Client: The target is the transcription factor Pcc1 from Candidatus Lokiarchaeota archaeon: MSEISNYTIESRVKFNFSTSKLCNLSYNSFSPEMRDLDTKRSKTTMEKRDNSLIFTIQATDITAFRASVNDLIMFGKIIDDCMEIINNP

The starting antibody Fv, numbered sequentially along each chain, is: VH: QVQLVESGPALVKPTQTLTLTCSFSGFSLSTGGMIVSWIRQPPGKALEWLALIASNDKKTYSSSLKTRLTISKDTSKSQVVLTMTNMDPVDTATYYCARSYLTEDNIYLPFDLWGRGTLVTVSS VL: QPVLTQPPSASGTPGQRVTISCSGSSSILGFGFVSWYQQVPGTAPKLLIYGGNKRASGVPDRFSGSKSATSASLAISGLQSEDEADYYCAALDLRRGLASVFGGGTKLTVL

Modelled complex:
């Protein structure tokens, strides 16, 4: 029996960075964690384009979608804090 | 050689303020990516993270203890200081300082070095 | 309050494989930069695993880590008598910035 994905929500979230250095450092921080994000109700993928990170979020329902977006934003805030610690001593 | 050493009083009376100093060598808190934390462990019990201070002076505190804690650094002396107010016998613990750091490739290495710890007893 | 839960004890005989679990909410374990520490009684903790599955310098390859959105696991293969210690998982609580949280610890006995 095959399972067919019932994703009903798809959204893209774009994080823009002022320099390629900031984008690359943020990519390095996100990349190892992305492999373990998926749940039965949501999937998140990431790609880097120019000075931006683009996240595609697919979810089965609005509650799963909201949780995934909120977690992504909070992770982005942590990465921003890490970048400040590295670059602004 | 990188190391951290905790110092402070071995015995404190209830209601007093505890001041602990972490003296470290082999790295500087003026170097980007460096973080020093305090962690405690009551005898026979689990580790409990208390606070951190980062090279950019960012501070984070345990939510349950934040009204009692103050962390600061003196980069020129290679020291981090923790102050904890209103000590109680339940605060009896070994207090550790530990380093975390973010590599230049933004890889996080949490608590990769620990001091030997200092036992603080709060009299009953 | 977010909590990382570990079994209070585990045991095995020399040569066996032992697994220690660490469970918690996805807001802690999903993005939490999970790490594992070994504490031999009377000593400070020592970093074993960071980033969920990466071994710290000098840690034997019989130690390994894995994680999912709500759990993390430390495995010790080829169990040796010197592995008898307390083991702690830790993670960042992303809802509270760079705050860290430790599990309750697991006492491993080597029979």

Consultant: Every structure and binding effect we discuss is predicted by computation, and none is measured.

Client: Taking H: and L: for the heavy and light chains, with target residues unprefixed, what is the expected affinity change for the L:F31Q mutant?

Consultant: A large decrease. In CDR-L1, L:F31 rests against L37, D71 and F75, and with glutamine there the complex has no reliable predicted arrangement. This parent seems to depend on the ring to cover a largely hydrophobic patch. The starting design remains the parent.

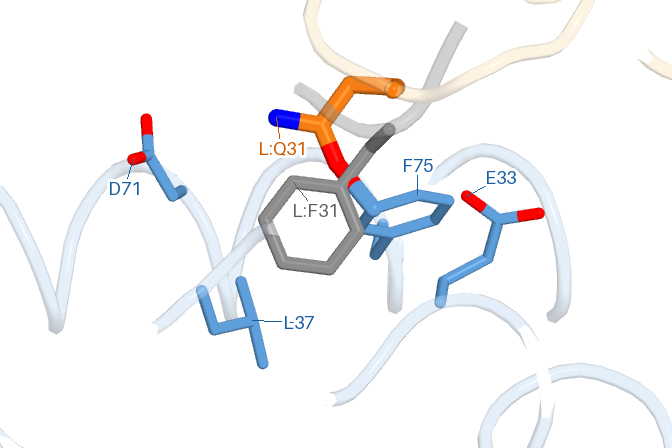
L:F31Q is shown with the old side chain gray, the new one orange, and target residues E33, L37, D71 and F75 blue. In every panel, a dashed line is a polar contact in that particular model; a bond that most other predictions lack is treated as absent in the text.

Client: Does binding get worse or better with L:S26W?

Consultant: Better, by prediction, so this becomes the parent. The serine in CDR-L1 has no lasting contact, whereas tryptophan reaches M34, L37 and D71, plausibly burying more nonpolar surface. The pose also shifts: L:G32 gains a backbone hydrogen bond with S29 and L:R95 a salt bridge with D71, while L:F31 leaves L37 and L:K67 loses its salt bridge with E33.

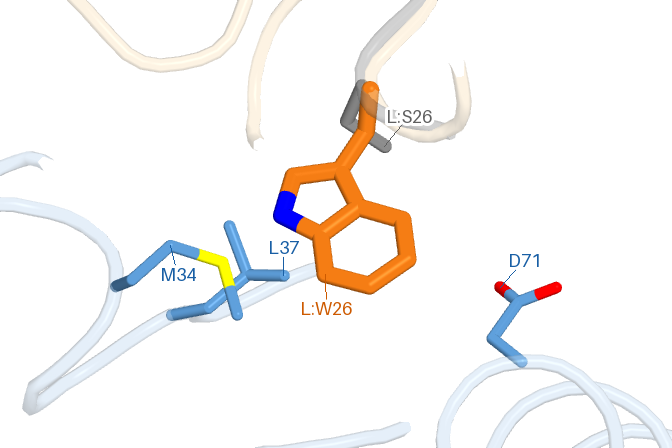
L:S26W is shown near M34, L37 and D71, with the old binder laid onto the new pose.

Client: Would you keep or drop H:S100I with H:N106D?

Consultant: Keep it as the new parent; predicted binding improves. Neither new CDR-H3 side chain holds the target steadily, and H:N106 only grazes L25 beforehand. Elsewhere, H:I35 now meets I85, H:Y108 meets L25 and H:L109 meets C82. The pair may reposition the loop, though neither edit can be credited alone.

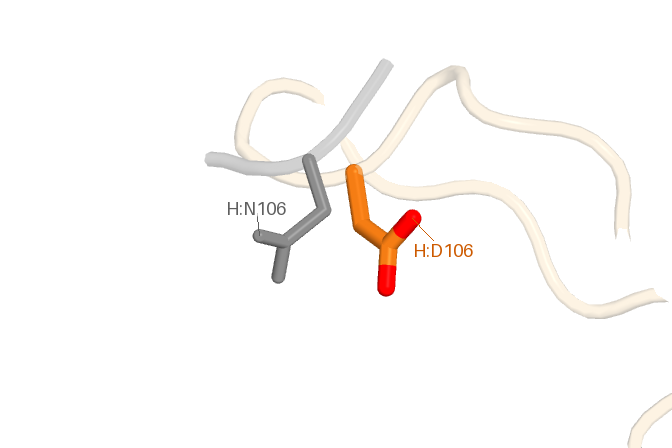
H:N106D is shown with no target residue close enough to draw.

Client: What affinity change is expected for H:T60V with L:R96L?

Consultant: None to speak of. These positions, in CDR-H2 and CDR-L3, make no stable target contact before or after, so the added hydrophobic groups presumably have nothing to cover. The parent stays.

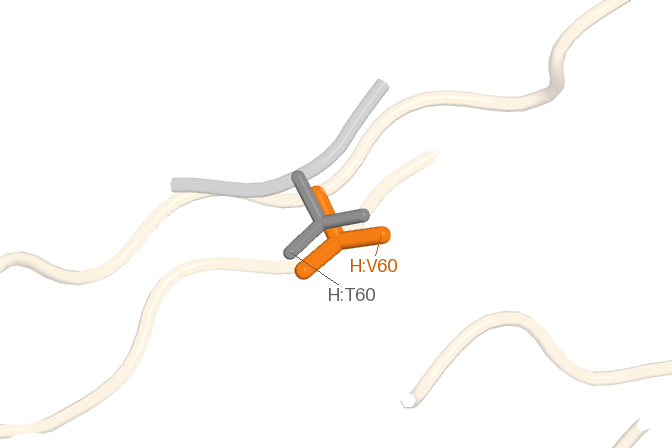
H:T60V is shown with no target residue within drawing range.

Client: Is binding worse or better with H:S55I and H:N56Y?

Consultant: Much worse, in the prediction, so both are dropped. In CDR-H2, H:S55 hydrogen-bonds to the I85 backbone and touches P89, while H:N56 lies against I85. Isoleucine has no hydroxyl for that bond and only brushes I85, and tyrosine finds no steady partner. H:K58 gains a salt bridge with E84 but stops packing against D81. The weakened hold around I85 is the likely cost.

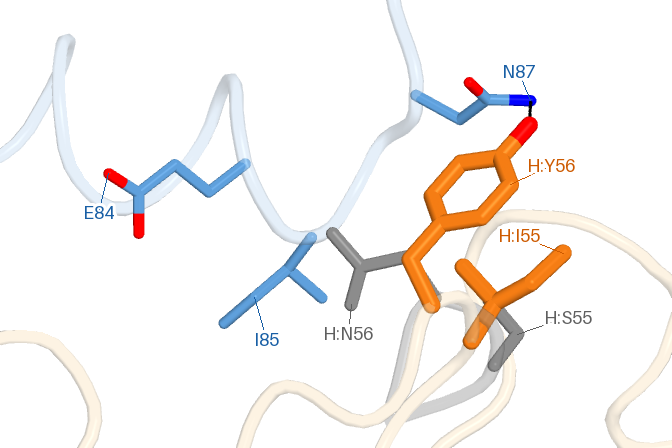
H:S55I and H:N56Y are shown near E84, I85 and N87, with the old binder laid onto the new pose.

Client: Would you keep or drop H:L102M with L:R95E?

Consultant: Drop it; predicted binding suffers. Methionine preserves the leucine's CDR-H3 contacts with C82, I85 and I86. In CDR-L3, glutamate touches M74 but forfeits the arginine's salt bridge with D71. Charge reversal is the natural suspect, although CDR-H3 neighbours also lose contacts with L25, C82 and M83, and either edit could contribute.

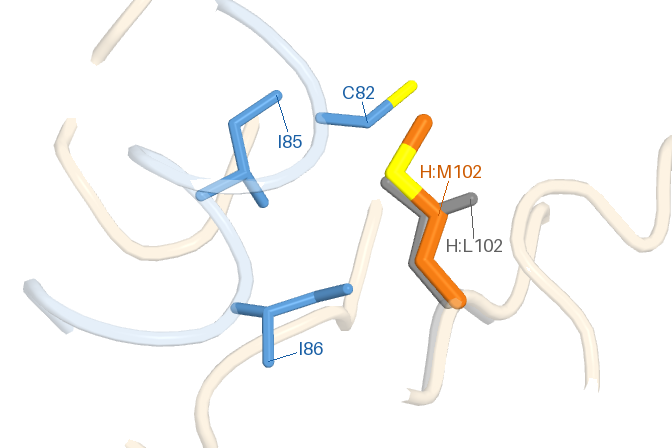
H:L102M is shown with C82, I85 and I86.

Client: What is the expected affinity change for H:I35K with L:F31R?

Consultant: A large decrease, so the parent stands. H:I35 in CDR-H1 sits against I85, and L:F31 against F30 and F75, but the mutant has no dependable docking arrangement. Both edits put a positive charge at a hydrophobic contact, where shedding water is probably costly.

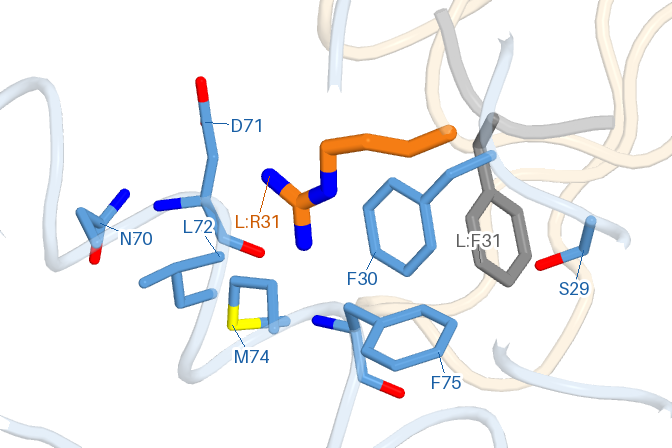
L:F31R is laid onto the parent's pose, near residues including F30, D71, M74 and F75.

Client: Does L:L94I with L:G97M make binding worse or better?

Consultant: Most likely neither, by prediction. In CDR-L3, L:L94 touches M74, F75 and I78, while isoleucine touches D71 and I78. Methionine reaches M74 and K77, where glycine only skims M74 and I78. This looks like an even exchange of packing, and neither edit is carried forward.

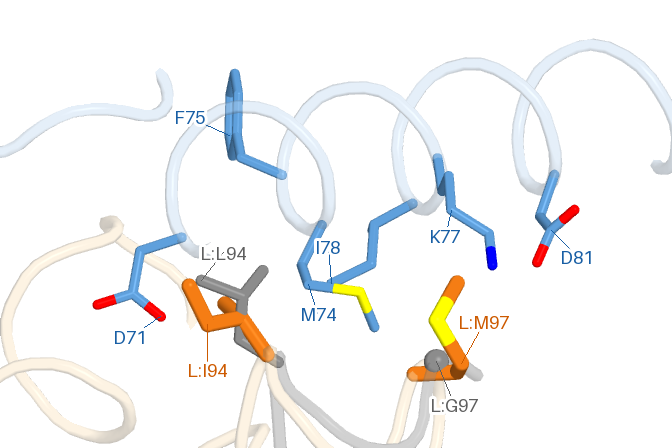
L:L94I and L:G97M are shown with D71, M74, F75, K77, I78 and D81.

Client: Would you keep or drop L:F31Q on the current parent?

Consultant: Either way; predicted binding doesn't shift, and the parent stays. Glutamine retains the F30 contact but loses F75, and L:L92 leaves I78. The same edit is very damaging in the starting design, so the edits adopted since, with their shifted pose, apparently make the ring dispensable.

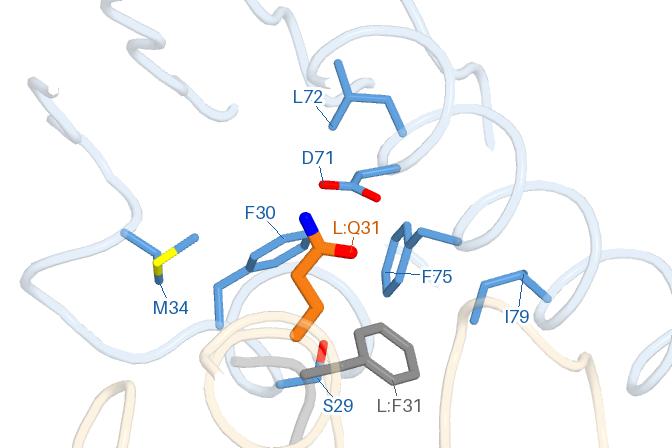
L:F31Q is shown among residues including S29, F30, D71 and F75.

Client: How is affinity expected to change with H:Y108I and L:G32D?

Consultant: Hardly at all, so neither is adopted. Isoleucine gives up the tyrosine's contact with L25. Aspartate preserves the glycine's backbone bond with S29, and both it and L:F33 now lean on that serine. Those gains may offset the loss.

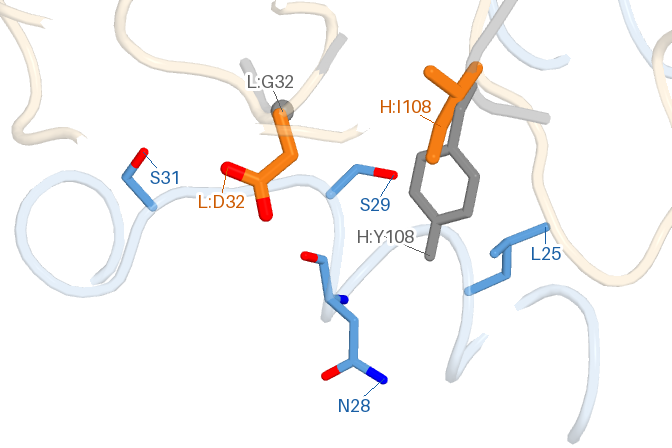
L:G32D and H:Y108I are shown with L25, N28, S29 and S31.

Client: Is binding worse or better with H:L109F and L:W26S?

Consultant: Neither, the prediction suggests, and the parent stays. Phenylalanine only grazes C82, where leucine fits against it, and serine loses the tryptophan's contact with L37. H:L102 also leaves I85, and L:G30 loses its backbone bond with S31. The contacts don't explain why these losses are tolerated.

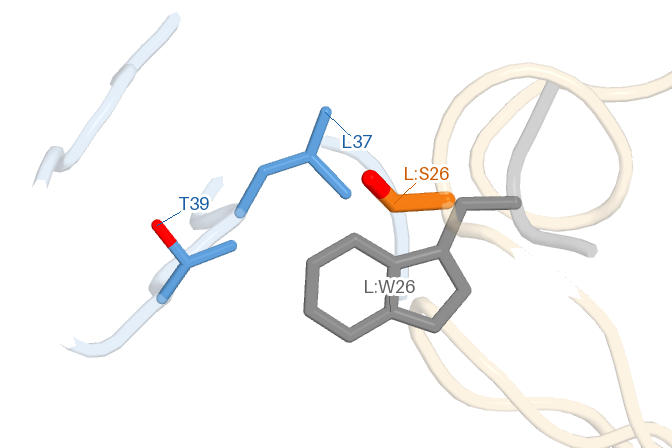
L:W26S is shown with L37 and T39.

Client: Would you keep or drop L:W26S paired with H:Y108S?

Consultant: Either way; modelled binding holds level, so the parent keeps both aromatics. The serines lose the contacts with L37 and L25, respectively. Despite its earlier benefit, L:W26 appears inessential in this parent, though neither mutant removes it alone.

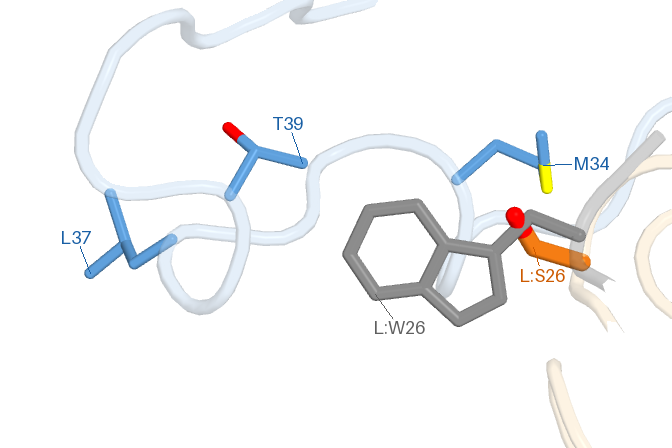
L:W26S is shown with M34, L37 and T39.

Client: What is the expected affinity change for H:K58Y?

Consultant: None of note. This CDR-H2 lysine forms a salt bridge with D81 but also lies near the positive K77. Tyrosine removes both the attraction and the repulsion and rests against D81 and I85, so the effects may cancel. The parent keeps lysine.

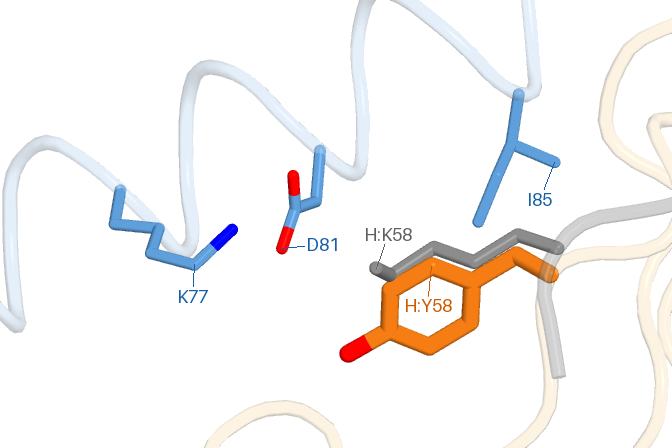
H:K58Y is shown with K77, D81 and I85.

Client: Does binding get worse or better with H:N56L and L:W26F?

Consultant: Neither, as modelled, and the parent is unchanged. Leucine trades the asparagine's I85 contact for E84 and N88, while H:S55 gains a hydrogen bond to the N88 backbone. Phenylalanine covers L37 as tryptophan does, and adds M34 and D71. Evidently extra contacts need not raise predicted affinity.

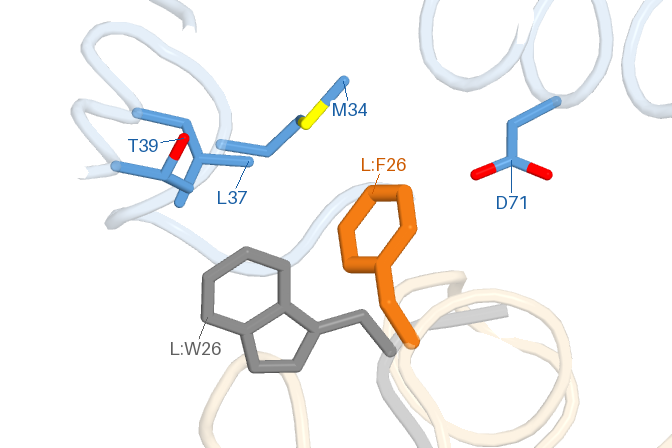
L:W26F is shown with M34, L37, T39 and D71.

Client: Would you keep or drop L:W26R with L:G32F?

Consultant: Either way; predicted binding is similar, so the parent stays. Arginine retains L37 and adds M34, presumably through its long aliphatic stem. Phenylalanine keeps the backbone bond with S29 and spreads over S29, F30 and S31. Lost contacts of H:Y108 with L25 and L:L94 with I78 may balance this.

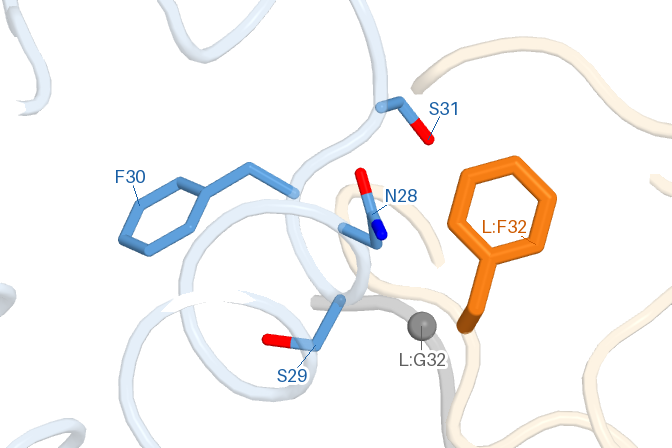
L:G32F is shown with N28, S29, F30 and S31.

Client: What affinity change is expected for L:F31Q with L:S100R?

Consultant: An increase, making this the parent. Glutamine again keeps F30 and loses F75, while neither L:S100 nor L:R100 in CDR-L3 contacts the target steadily. L:W26, however, gains packing with F30 and S31 and a hydrogen bond to the S31 backbone, as L:A69 leaves E33 and L:L94 leaves I78. Since L:F31Q alone is neutral on the same parent, the arginine seems to help indirectly, perhaps only together with glutamine.

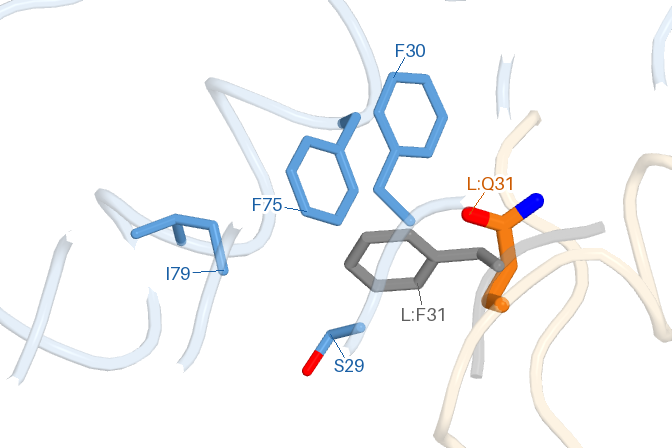
L:F31Q is shown with S29, F30, F75 and I79.

Client: Is binding worse or better with H:G32A and H:D105N?

Consultant: Worse, by prediction, so both are dropped. In CDR-H1, alanine firms up the glycine's faint contacts with I86 and P89. In CDR-H3, asparagine turns a salt bridge with K21 into a hydrogen bond, although H:E104 takes over the bridge. H:S55 loses its bond to the I85 backbone, and contacts with M83 and L25 go too, which may outweigh the gains.

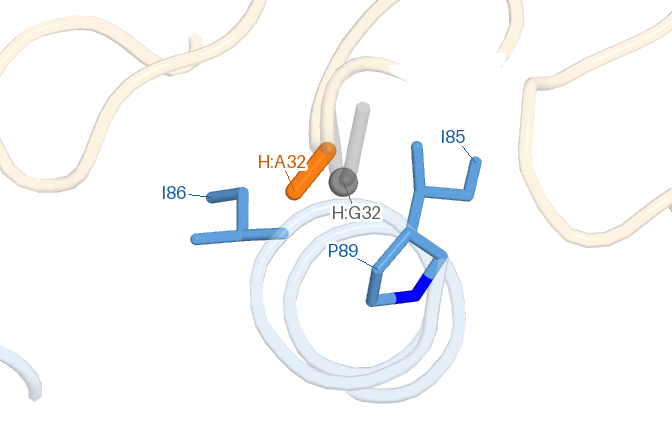
H:G32A is shown with I85, I86 and P89.

Client: Would you keep or drop H:G33V?

Consultant: Drop it; predicted binding suffers. This CDR-H1 glycine makes a backbone-to-backbone hydrogen bond with I85. Valine touches I86 instead, and H:S55 also loses its bond to I85. A branched side chain probably prevents the close approach both bonds need.

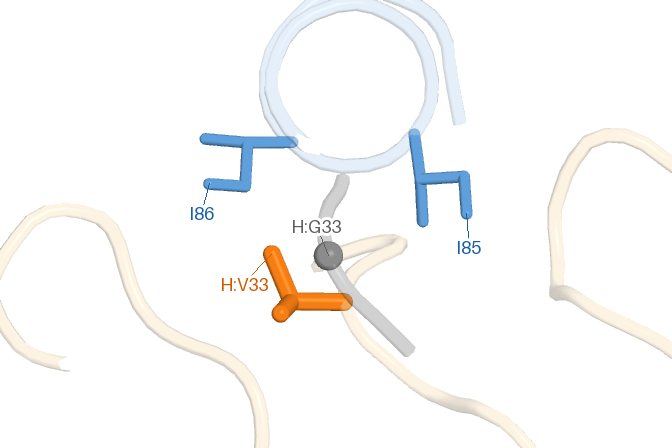
H:G33V is shown with I85 and I86.

Client: Which design comes out best overall?

Consultant: The one carrying H:S100I, H:N106D, L:S26W, L:F31Q and L:S100R. Its predicted binding is far better than the starting design's, with moderate confidence in the interface. Its sequence is: VH: QVQLVESGPALVKPTQTLTLTCSFSGFSLSTGGMIVSWIRQPPGKALEWLALIASNDKKTYSSSLKTRLTISKDTSKSQVVLTMTNMDPVDTATYYCARIYLTEDDIYLPFDLWGRGTLVTVSS VL: QPVLTQPPSASGTPGQRVTISCSGSWSILGQGFVSWYQQVPGTAPKLLIYGGNKRASGVPDRFSGSKSATSASLAISGLQSEDEADYYCAALDLRRGLARVFGGGTKLTVL

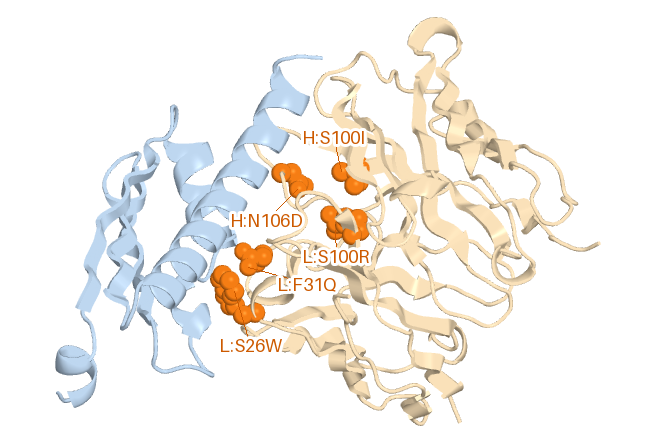
The final complex is shown with the target pale blue, the binder pale orange, and side chains that differ from the start as orange spheres.

Client: What does this target want from a binder?

Consultant: Around C82, I85 and I86, at the end of a target helix, the predictions favor hydrophobic packing combined with hydrogen bonds to the backbone. That means nonpolar side chains at H:I35 and H:L102, glycine at H:G33 and a small hydrogen-bond donor at H:S55. Nearby, H:I107 and H:Y108 cover L25, and the acidic H:D105 pairs with K21.

On the light chain, they favor CDR-L1 backbone bonds from L:G30 to S31 and from L:G32 to S29, nonpolar L:F33, L:L92 and L:L94 over M74, F75 and I78, and a positive L:R95 facing D71. Tryptophan at L:W26 suits the stretch from F30 to R35, though its value depends on the parent, as does that of L:F31. Edits without direct contacts in CDR-H3 and CDR-L3 can also help.

The predictions argue against bulk at H:G33 and, on the evidence of paired edits only, against enlarging H:S55 and H:N56 together, reversing the charge of L:R95, or placing positive charges against the hydrophobic patches at I85 and F75.